Reshaping a nanobody against a TRM112-like protein

The target is the multifunctional methyltransferase subunit TRM112-like protein from Culicomorpha, the group that includes mosquitoes and black flies. The sequence used here may cover only one domain.

Its site combines parts of helices with loops, including the N-terminal stretch and a segment near the C-terminus, and mixes hydrophobic side chains with charges of both signs. All the structures and outcomes described here come from computation, not experiment.

Target sequence: MKVKEVSGNREAVKMKLLTYNFLTSKCIRGVKVGYPLKLHVQEKKEVQAEFSPEFITKTLPRLEWPAIYAAAQVMNCSENLPQELSESMTQDQDFLKQVHHVLLEIDIVKGNLECPETGRLFPITDGIPNMLLNEHEV

Starting nanobody: DVQLVESGGGLVQPGGSLRLSCVASGFQPVLYVMGWVRQAPGKGLEWVSEIDPRLDTDYADSVKGRFAISRDNAKNTLYLQMNRLKPEDTAVYYCARGEPMEDDFDYAGQGTQVTVSS

Computed backbone of the complex, before any changes:
């Protein structure tokens, strides 16, 4: 693991499916799984991001693919995605570009993330999910 | 503005314990990989531990079993519990933040001094 410092402010990163892959509600008292969160999209926006096949190949094994596929269905962007991954797909540039698009090129601007066990809602406003819990919830 | 403020350092005898705290502001720590790095006198930066948005933790071999990272999502605070401290653990400890899929931290605080000495 390397440590580097980057000058400038790195704020305002918008919610994408790559972000969604890592979010849980396990911090809520009594929640055992808290993953995947149920995704409710009210507004989304297409954006462009630089394609790196090396980054996508590194990222694939770190995805919970069933959760990503289901979220892509909610986002109406699952048409060219396989329901299950196979090892040979990392050699398919068109597949890697499709994953790149789904993970990184759609901002979720407005909506909610919902705990699958308790129904607790985490609003997404202007592309930013509010994951903060109250003291009584932890 | 992104800010990370460490506290809890001090002088402790070998075998002792300390708990470091890091208060974050300007961002939500739960969305990031949070971690601790340290710098011993005259040495480079050494990665110590990290916790990701799923609460998965990882540790350097030199501290595994002795240190425990955690966070309190309601207080935007990251902790490092350090037990069975050794003189080799003497360093300035920095709280750090990184993007989940990046291999590097992009922000670090000012640090807190930990000195383990007889």
């Amino acid at each position: 693991m390397k440590v580097k410092e980057v000058s400038g402010n790195r704020e305002a990163v918008k919610m994408k499916l790559l972000t969604y892959n890592f979010l849980t509600s396990k911090c809520i008292r009594g929640v055992k799984v808290g993953y995947p969160l149920k995704l409710h999209v009210q507004e989304k926006k297409e954006v462009q991001a630089e394609f790196s096949p090396e980054f996508i190949t590194k990222t694939l094994p770190r995805l919970e693919w069933p959760a990503i596929y289901a979220a892509a269905q909610v986002m109406n962007c699952s048409e060219n995605l396989p329901q299950e991954l196979s090892e040979s797909m990392t050699q398919d540039q068109d597949f890697l570009k499709q994953v790149h698009h789904v993970l990184l090129e759609i901002d979720i601007v407005k909506g909610n993330l919902e705990c699958p066990e308790t129904g607790r809602l985490f609003p997404i406003t202007d592309g930013i999910p509010n994951m903060l819990l109250n003291e009584h919830e932890v | 503005d992104v800010q990370l403020v460490e506290s809890g350092g001090g002088l402790v005898q070998p075998g002792g314990s300390l708990r470091l705290s890091c208060v974050a502001s300007g961002f939500q720590p739960v969305l990031y990989v949070m971690g601790w790095v340290r710098q011993a006198p005259g040495k480079g930066l050494e990665w110590v531990s990290e916790i990701d948005p799923r609460l998965d933790t990882d540790y350097a071999d030199s501290v595994k079993g002795r240190f425990a990272i955690s966070r309190d999502n309601a207080k935007n605070t990251l902790y490092l519990q350090m037990n069975r401290l050794k003189p080799e653990d003497t360093a300035v400890y920095y709280c750090a933040r990184g993007e989940p899929m990046e291999d590097d931290f992009d922000y670090a605080g000012q640090g807190t001094q930990v000195t383990v000495s007889s």

Residues are numbered sequentially along each chain, without an antibody numbering scheme. Every swap is in the binder, and each design is made from, and compared with, the best design so far.

What does P53Y + Y107L do to the starting nanobody? It ranks worse. Originally, binder Pro53 rests against target Phe22, while binder Tyr107 lies against target Arg10 and hydrogen bonds to the backbone of Gly8. Leucine has no hydroxyl for such a bond, and tyrosine needs much more room than proline. Either could matter, but the variant cannot be placed reliably on the target. Neither swap is kept.

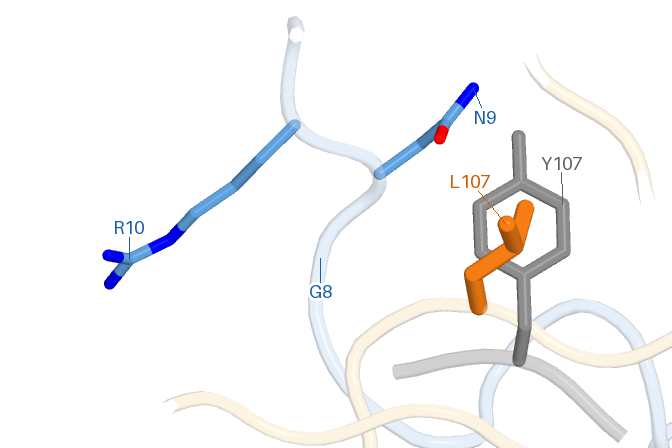
Y107L near target Gly8, Asn9 and Arg10, with the old side chain in gray, the new one in orange and target residues in blue. Only one of the repeated predictions is pictured each time, with dashes for its possible hydrogen bonds; the text goes by what most predictions agree on, which may be fewer bonds.

How does Q28N + P53A fare? Predicted binding is weaker, so the starting design stays. Binder Gln28 hydrogen bonds to the backbone of target Pro129 and Met131. Asparagine carries the same amide on a shorter arm and may not reach, while alanine at 53 offers target Phe22 less surface than proline. These are only inferences, since the new binding geometry is uncertain.

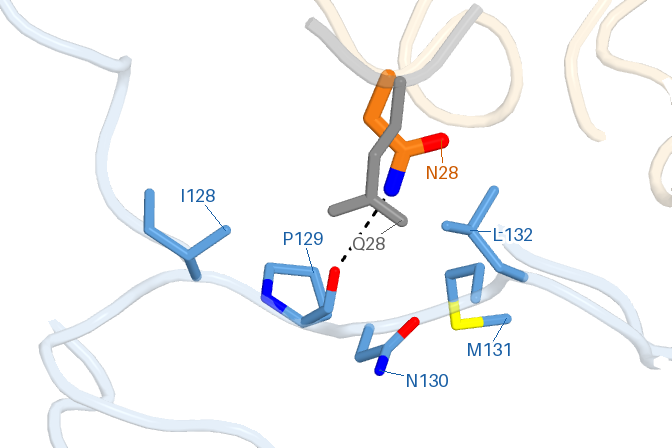
Q28N beside the target segment from Ile128 to Leu132.

What about M101L alone? It ranks about the same and is not adopted. Binder Met101 nestles among target Leu18, Phe22, Phe55, Thr59 and Arg62. Leucine is similarly sized and also hydrophobic, so it may be a passable substitute, though there is no dependable structure to show how it sits.

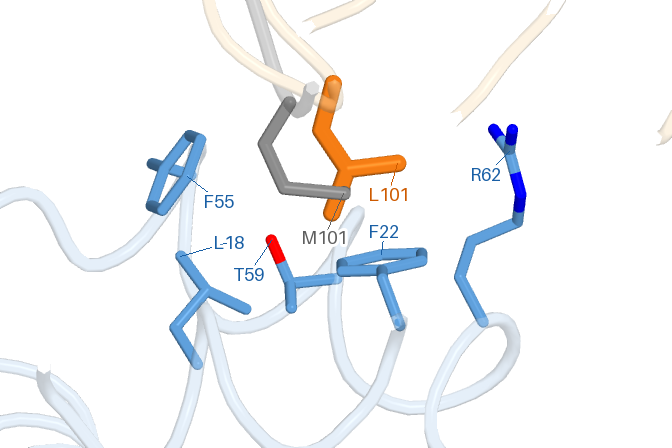
M101L among target Leu18, Phe22, Phe55, Thr59 and Arg62.

Does F105V make a difference? Yes, the predicted effect is positive, and this becomes the best design so far. Binder Phe105 leans on target Val3 and shares a backbone hydrogen bond with Lys4, whereas the smaller valine meets target Met1. Elsewhere, binder Asp52 gains a salt bridge with target Arg62, binder Gln28 reaches target Leu132, and the backbone of binder Met101 bonds to target Lys58. Contacts with target Lys26 and Leu18 are lost. The benefit may therefore come from the interface settling differently as a whole.

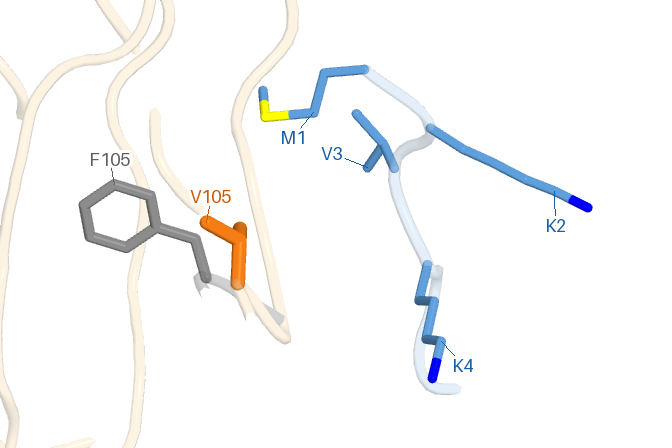
F105V alongside target Met1, Lys2, Val3 and Lys4.

With Val105 in place, what comes of V30L + M101L? The design ranks worse and is set aside. Binder residue 30 touches target Met131 as either valine or leucine. Binder Leu101 keeps most of methionine's neighbors and the backbone bond to target Lys58, but no longer nestles against that lysine, and binder Arg54 loses touch with target Thr24. Even conservative swaps may loosen a fit, though neither has been tested alone in this background.

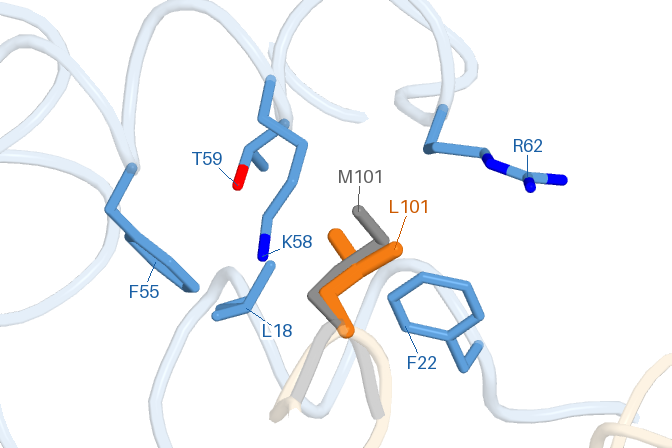
M101L with target Phe22, Phe55, Lys58, Thr59 and Arg62.

Where does R54Y + D103G land? It ranks far worse and is dropped. Both swaps remove a charge that has a partner: binder Arg54 pairs with target Glu64, and binder Asp103 with target Lys58. The arginine also lies against target Phe22 and Thr24 and bonds to the backbone of Arg62. Losing the salt bridges is a plausible cause, but the variant's position on the target is unresolved.

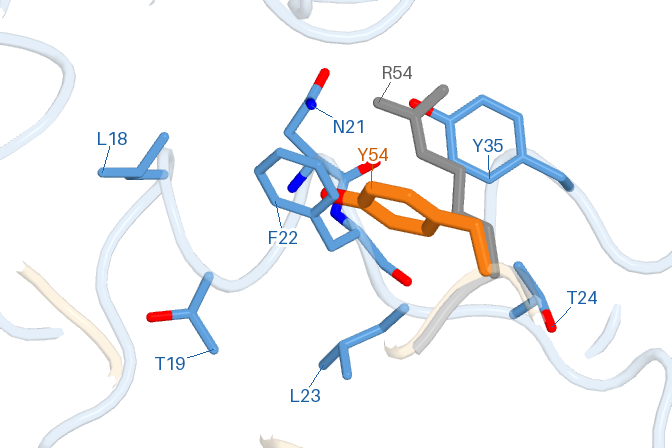
R54Y near target Asn21, Phe22, Thr24 and Tyr35, with the variant laid onto the earlier design's pose.

What is the effect of V105Y? It is expected to reduce affinity, so valine stays. Binder Tyr105 touches target Met1 and Val3 and restores the backbone bond to Lys4, while binder Tyr107 again bonds to target Gly8. However, the salt bridge from binder Asp52 to target Arg62 disappears, as does the packing of binder Gln28 against target Leu132 and binder Met101 against target Lys58. In this design, gains along the target's N-terminal stretch seem to cost more valuable contacts elsewhere.

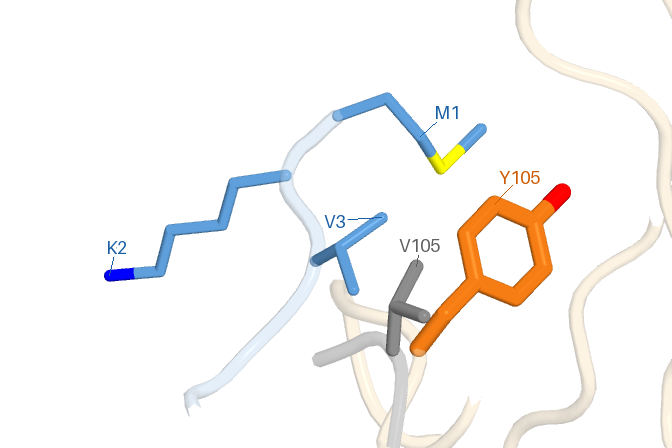
V105Y next to target Met1, Lys2 and Val3.

How does E102I + V105F compare? Predicted binding is essentially unchanged, and the pair is not carried forward. Binder Glu102 only grazes target Phe55, whereas isoleucine settles against the ring and bonds through its backbone to target Lys4. Binder residue 105 leaves target Met1 to lie along Lys4 to Ser7, making backbone hydrogen bonds. Binder Trp47 and Glu50 also gain N-terminal contacts, while binder Met101 loses its backbone bond to target Lys58. A busier interface does not necessarily rank better.

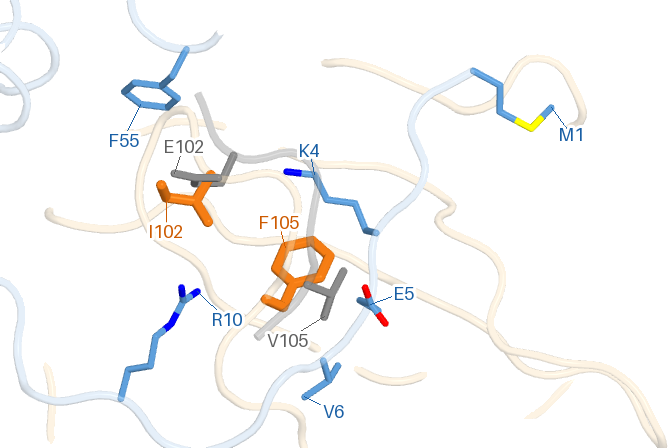
V105F and E102I with target Met1, Lys4, Glu5, Val6, Arg10 and Phe55.

What happens with P29L + P100I? Predicted binding is much stronger, making this the best design so far. Binder Pro100 touches target Phe22, and isoleucine extends that contact to Thr19. Binder residue 29 has no lasting contact before or after, but its neighbor Gln28 gains a hydrogen bond to the backbone of target Leu132, which binder Asn76 now touches too. Better hydrophobic coverage could explain the gain, as could loops freed from proline's constraints. Neither swap can take the credit alone.

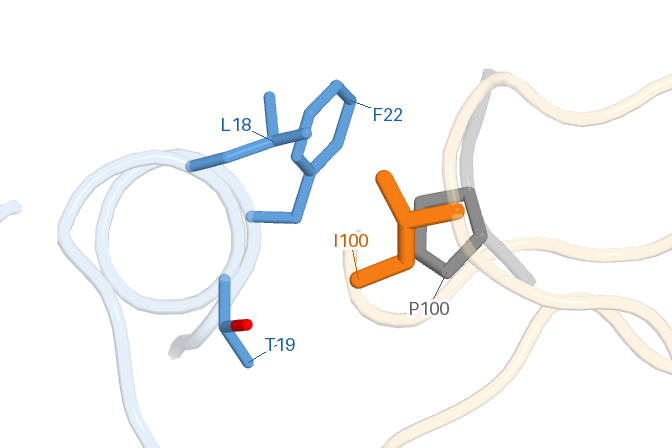
P100I beside target Leu18, Thr19 and Phe22.

What does V105Y do in this new background? The predicted effect is neutral, and valine is retained. Binder Val105 now has no persistent contact with the target, and tyrosine merely brushes target Lys4. This may be why a swap that was unfavorable earlier makes little difference here: the position is hardly engaged.

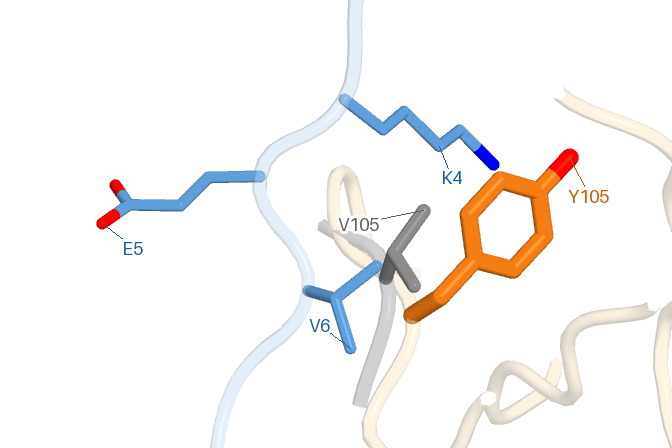
V105Y near target Lys4, Glu5 and Val6.

How does the interface respond to P53V + R54V? The predicted effect is strongly negative, and both swaps are discarded. Binder Val53 only skims target Leu18 and Phe22. Binder Val54 does sit against them, but cannot replace arginine's salt bridge to target Glu64. The nanobody shifts, and although its Val30 and Leu31 find new contacts, its Gln28 loses the hydrogen bonds to target Pro129, Met131 and Leu132. Changes in one loop can thus undo the contacts of another.

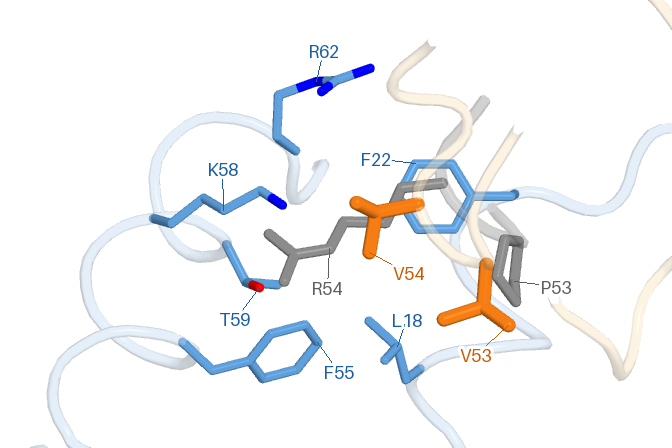
R54V and P53V near target Leu18, Phe22, Phe55 and Arg62, with the old binder laid onto the new pose.

And V33T + M101G? This design ranks far worse and is not kept. Binder residue 33 makes no stable contact in either form. Binder Met101, by contrast, fills the space among target Phe22, Phe55, Lys58, Thr59 and Arg62, where glycine hardly reaches Phe55 and Arg62. Binder Asn76 also parts from target Leu132. Emptying the methionine's pocket is the likelier cause, although the swaps are not separated.

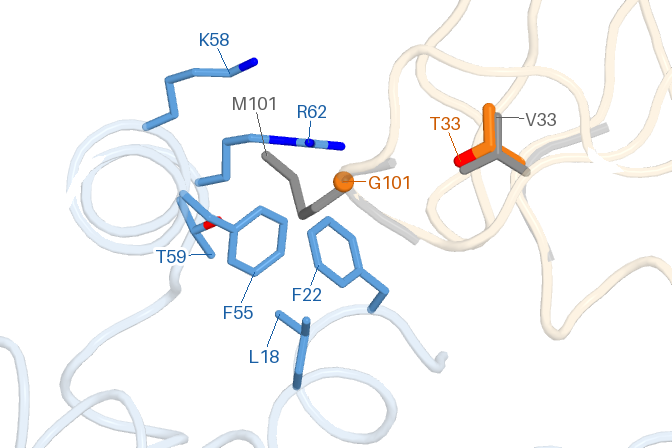
M101G and V33T with target Phe22, Phe55, Lys58, Thr59 and Arg62.

What follows from I100N? It is expected to reduce affinity sharply, so isoleucine stays. Binder Ile100 covers target Thr19 and Phe22, while asparagine makes only glancing contact with Leu18 and Phe55. Binder Arg54 and Met101 pick up contacts, but binder Asp52 loses its salt bridge to target Arg62, and binder Ala74 leaves target Glu135 and Val138. This single swap shows that position 100 matters to the prediction, probably because a polar amide is a poor partner for the Phe22 ring.

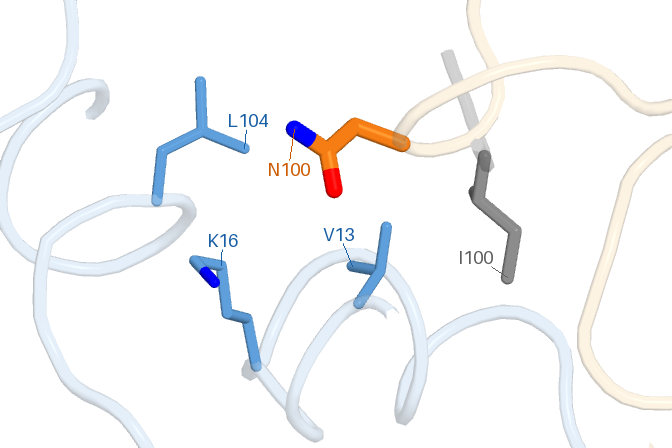
I100N with target Val13, Lys16 and Leu104, with the old binder laid onto the new pose.

How does P53M rank? Worse, and proline is retained. Binder residue 53 still touches target Phe22, but the adjacent Asp52 loses its salt bridge to target Arg62, and binder Glu99 loses contact with target Val13. Proline's rigid ring may hold this loop in a useful shape, which would also fit the paired swaps that put tyrosine, alanine or valine here.

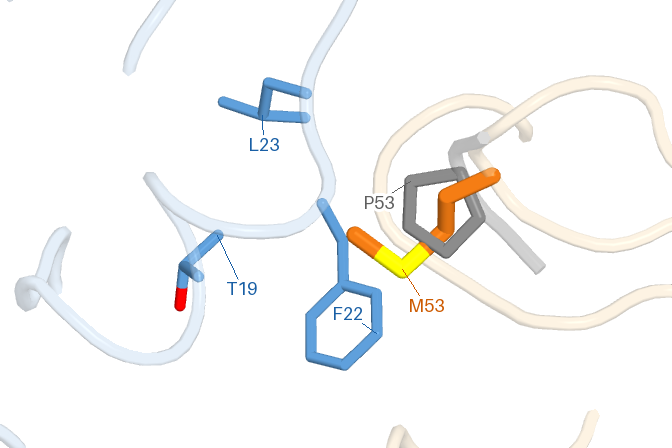
P53M beside target Thr19, Phe22 and Leu23.

What does the charge reversal E102R bring? It is expected to enhance affinity and gives a new best design so far. Where binder Glu102 scarcely reaches target Phe55, arginine lies against it. Its long chain and flat, positive end generally suit an aromatic ring better than a carboxylate does, which may explain the gain. No new salt bridge appears.

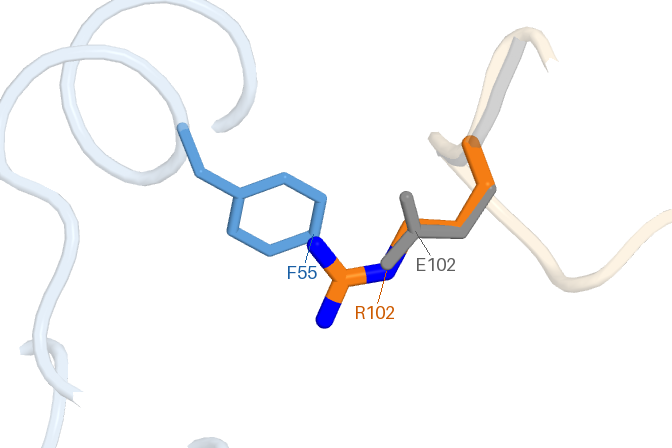
E102R next to target Phe55.

What about R54T + Y107F? Predicted binding is much weaker, and the pair is rejected. Binder Arg54 lies against target Phe22 and Thr24 and pairs with Glu64, though it also sits close to the positive Arg62. Threonine removes that possible repulsion along with arginine's reach and salt bridge. Phenylalanine keeps the ring that binder Tyr107 offers target Arg10, so suspicion falls mainly on position 54, but no trustworthy structure confirms it.

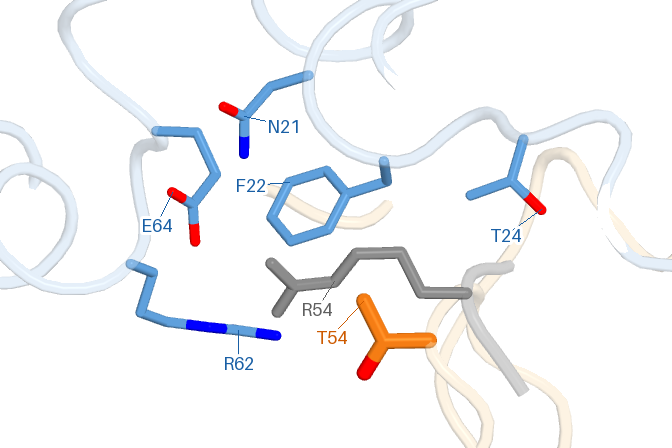
R54T among target Asn21, Phe22, Thr24, Arg62 and Glu64.

The best design overall is P29L + P100I + E102R + F105V. It ranks far better than the starting nanobody, and its interface is predicted with confidence.

Final nanobody: DVQLVESGGGLVQPGGSLRLSCVASGFQLVLYVMGWVRQAPGKGLEWVSEIDPRLDTDYADSVKGRFAISRDNAKNTLYLQMNRLKPEDTAVYYCARGEIMRDDVDYAGQGTQVTVSS

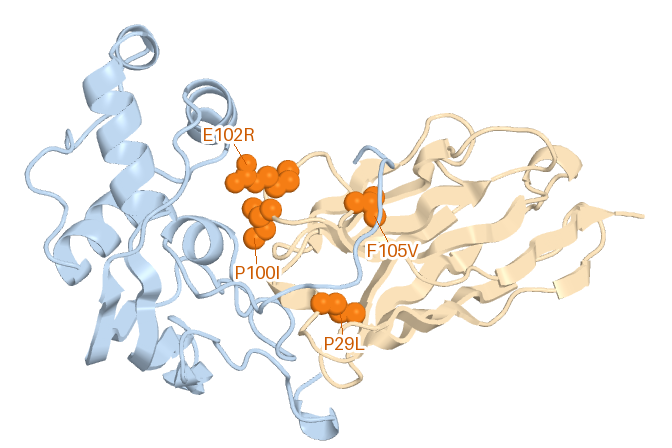
The whole final complex, with the target in pale blue, the binder in pale orange and side chains that differ from the start as orange spheres.

So what does this target want from a binder? The predictions favor close coverage of target Phe22 and Phe55, with hydrophobic side chains at binder positions 100 and 101. Isoleucine and methionine serve there, and leucine at 101 offers no gain. Arginine at 102 is preferred to glutamate beside target Phe55.

Around that center, the favored design keeps Pro53 and pairs opposite charges: binder Asp52 with target Arg62, binder Arg54 with target Glu64, and binder Asp103 with target Lys58. Binder Gln28 reaches the target's C-terminal backbone with its long amide side chain, supported by hydrophobic Val30 and Leu31. Leu29 is carried along without a separate test, and the advantage of valine at 105 depends on the rest of the design.

The predictions argue against a polar amide at 100 and against replacing Pro53. Designs that strip the side chain from 101 or give up Arg54 rank far worse, although those swaps always come with a second change. Extra contacts along the target's N-terminal stretch bring no predicted gain when contacts around target Lys58 and Arg62 are lost in exchange.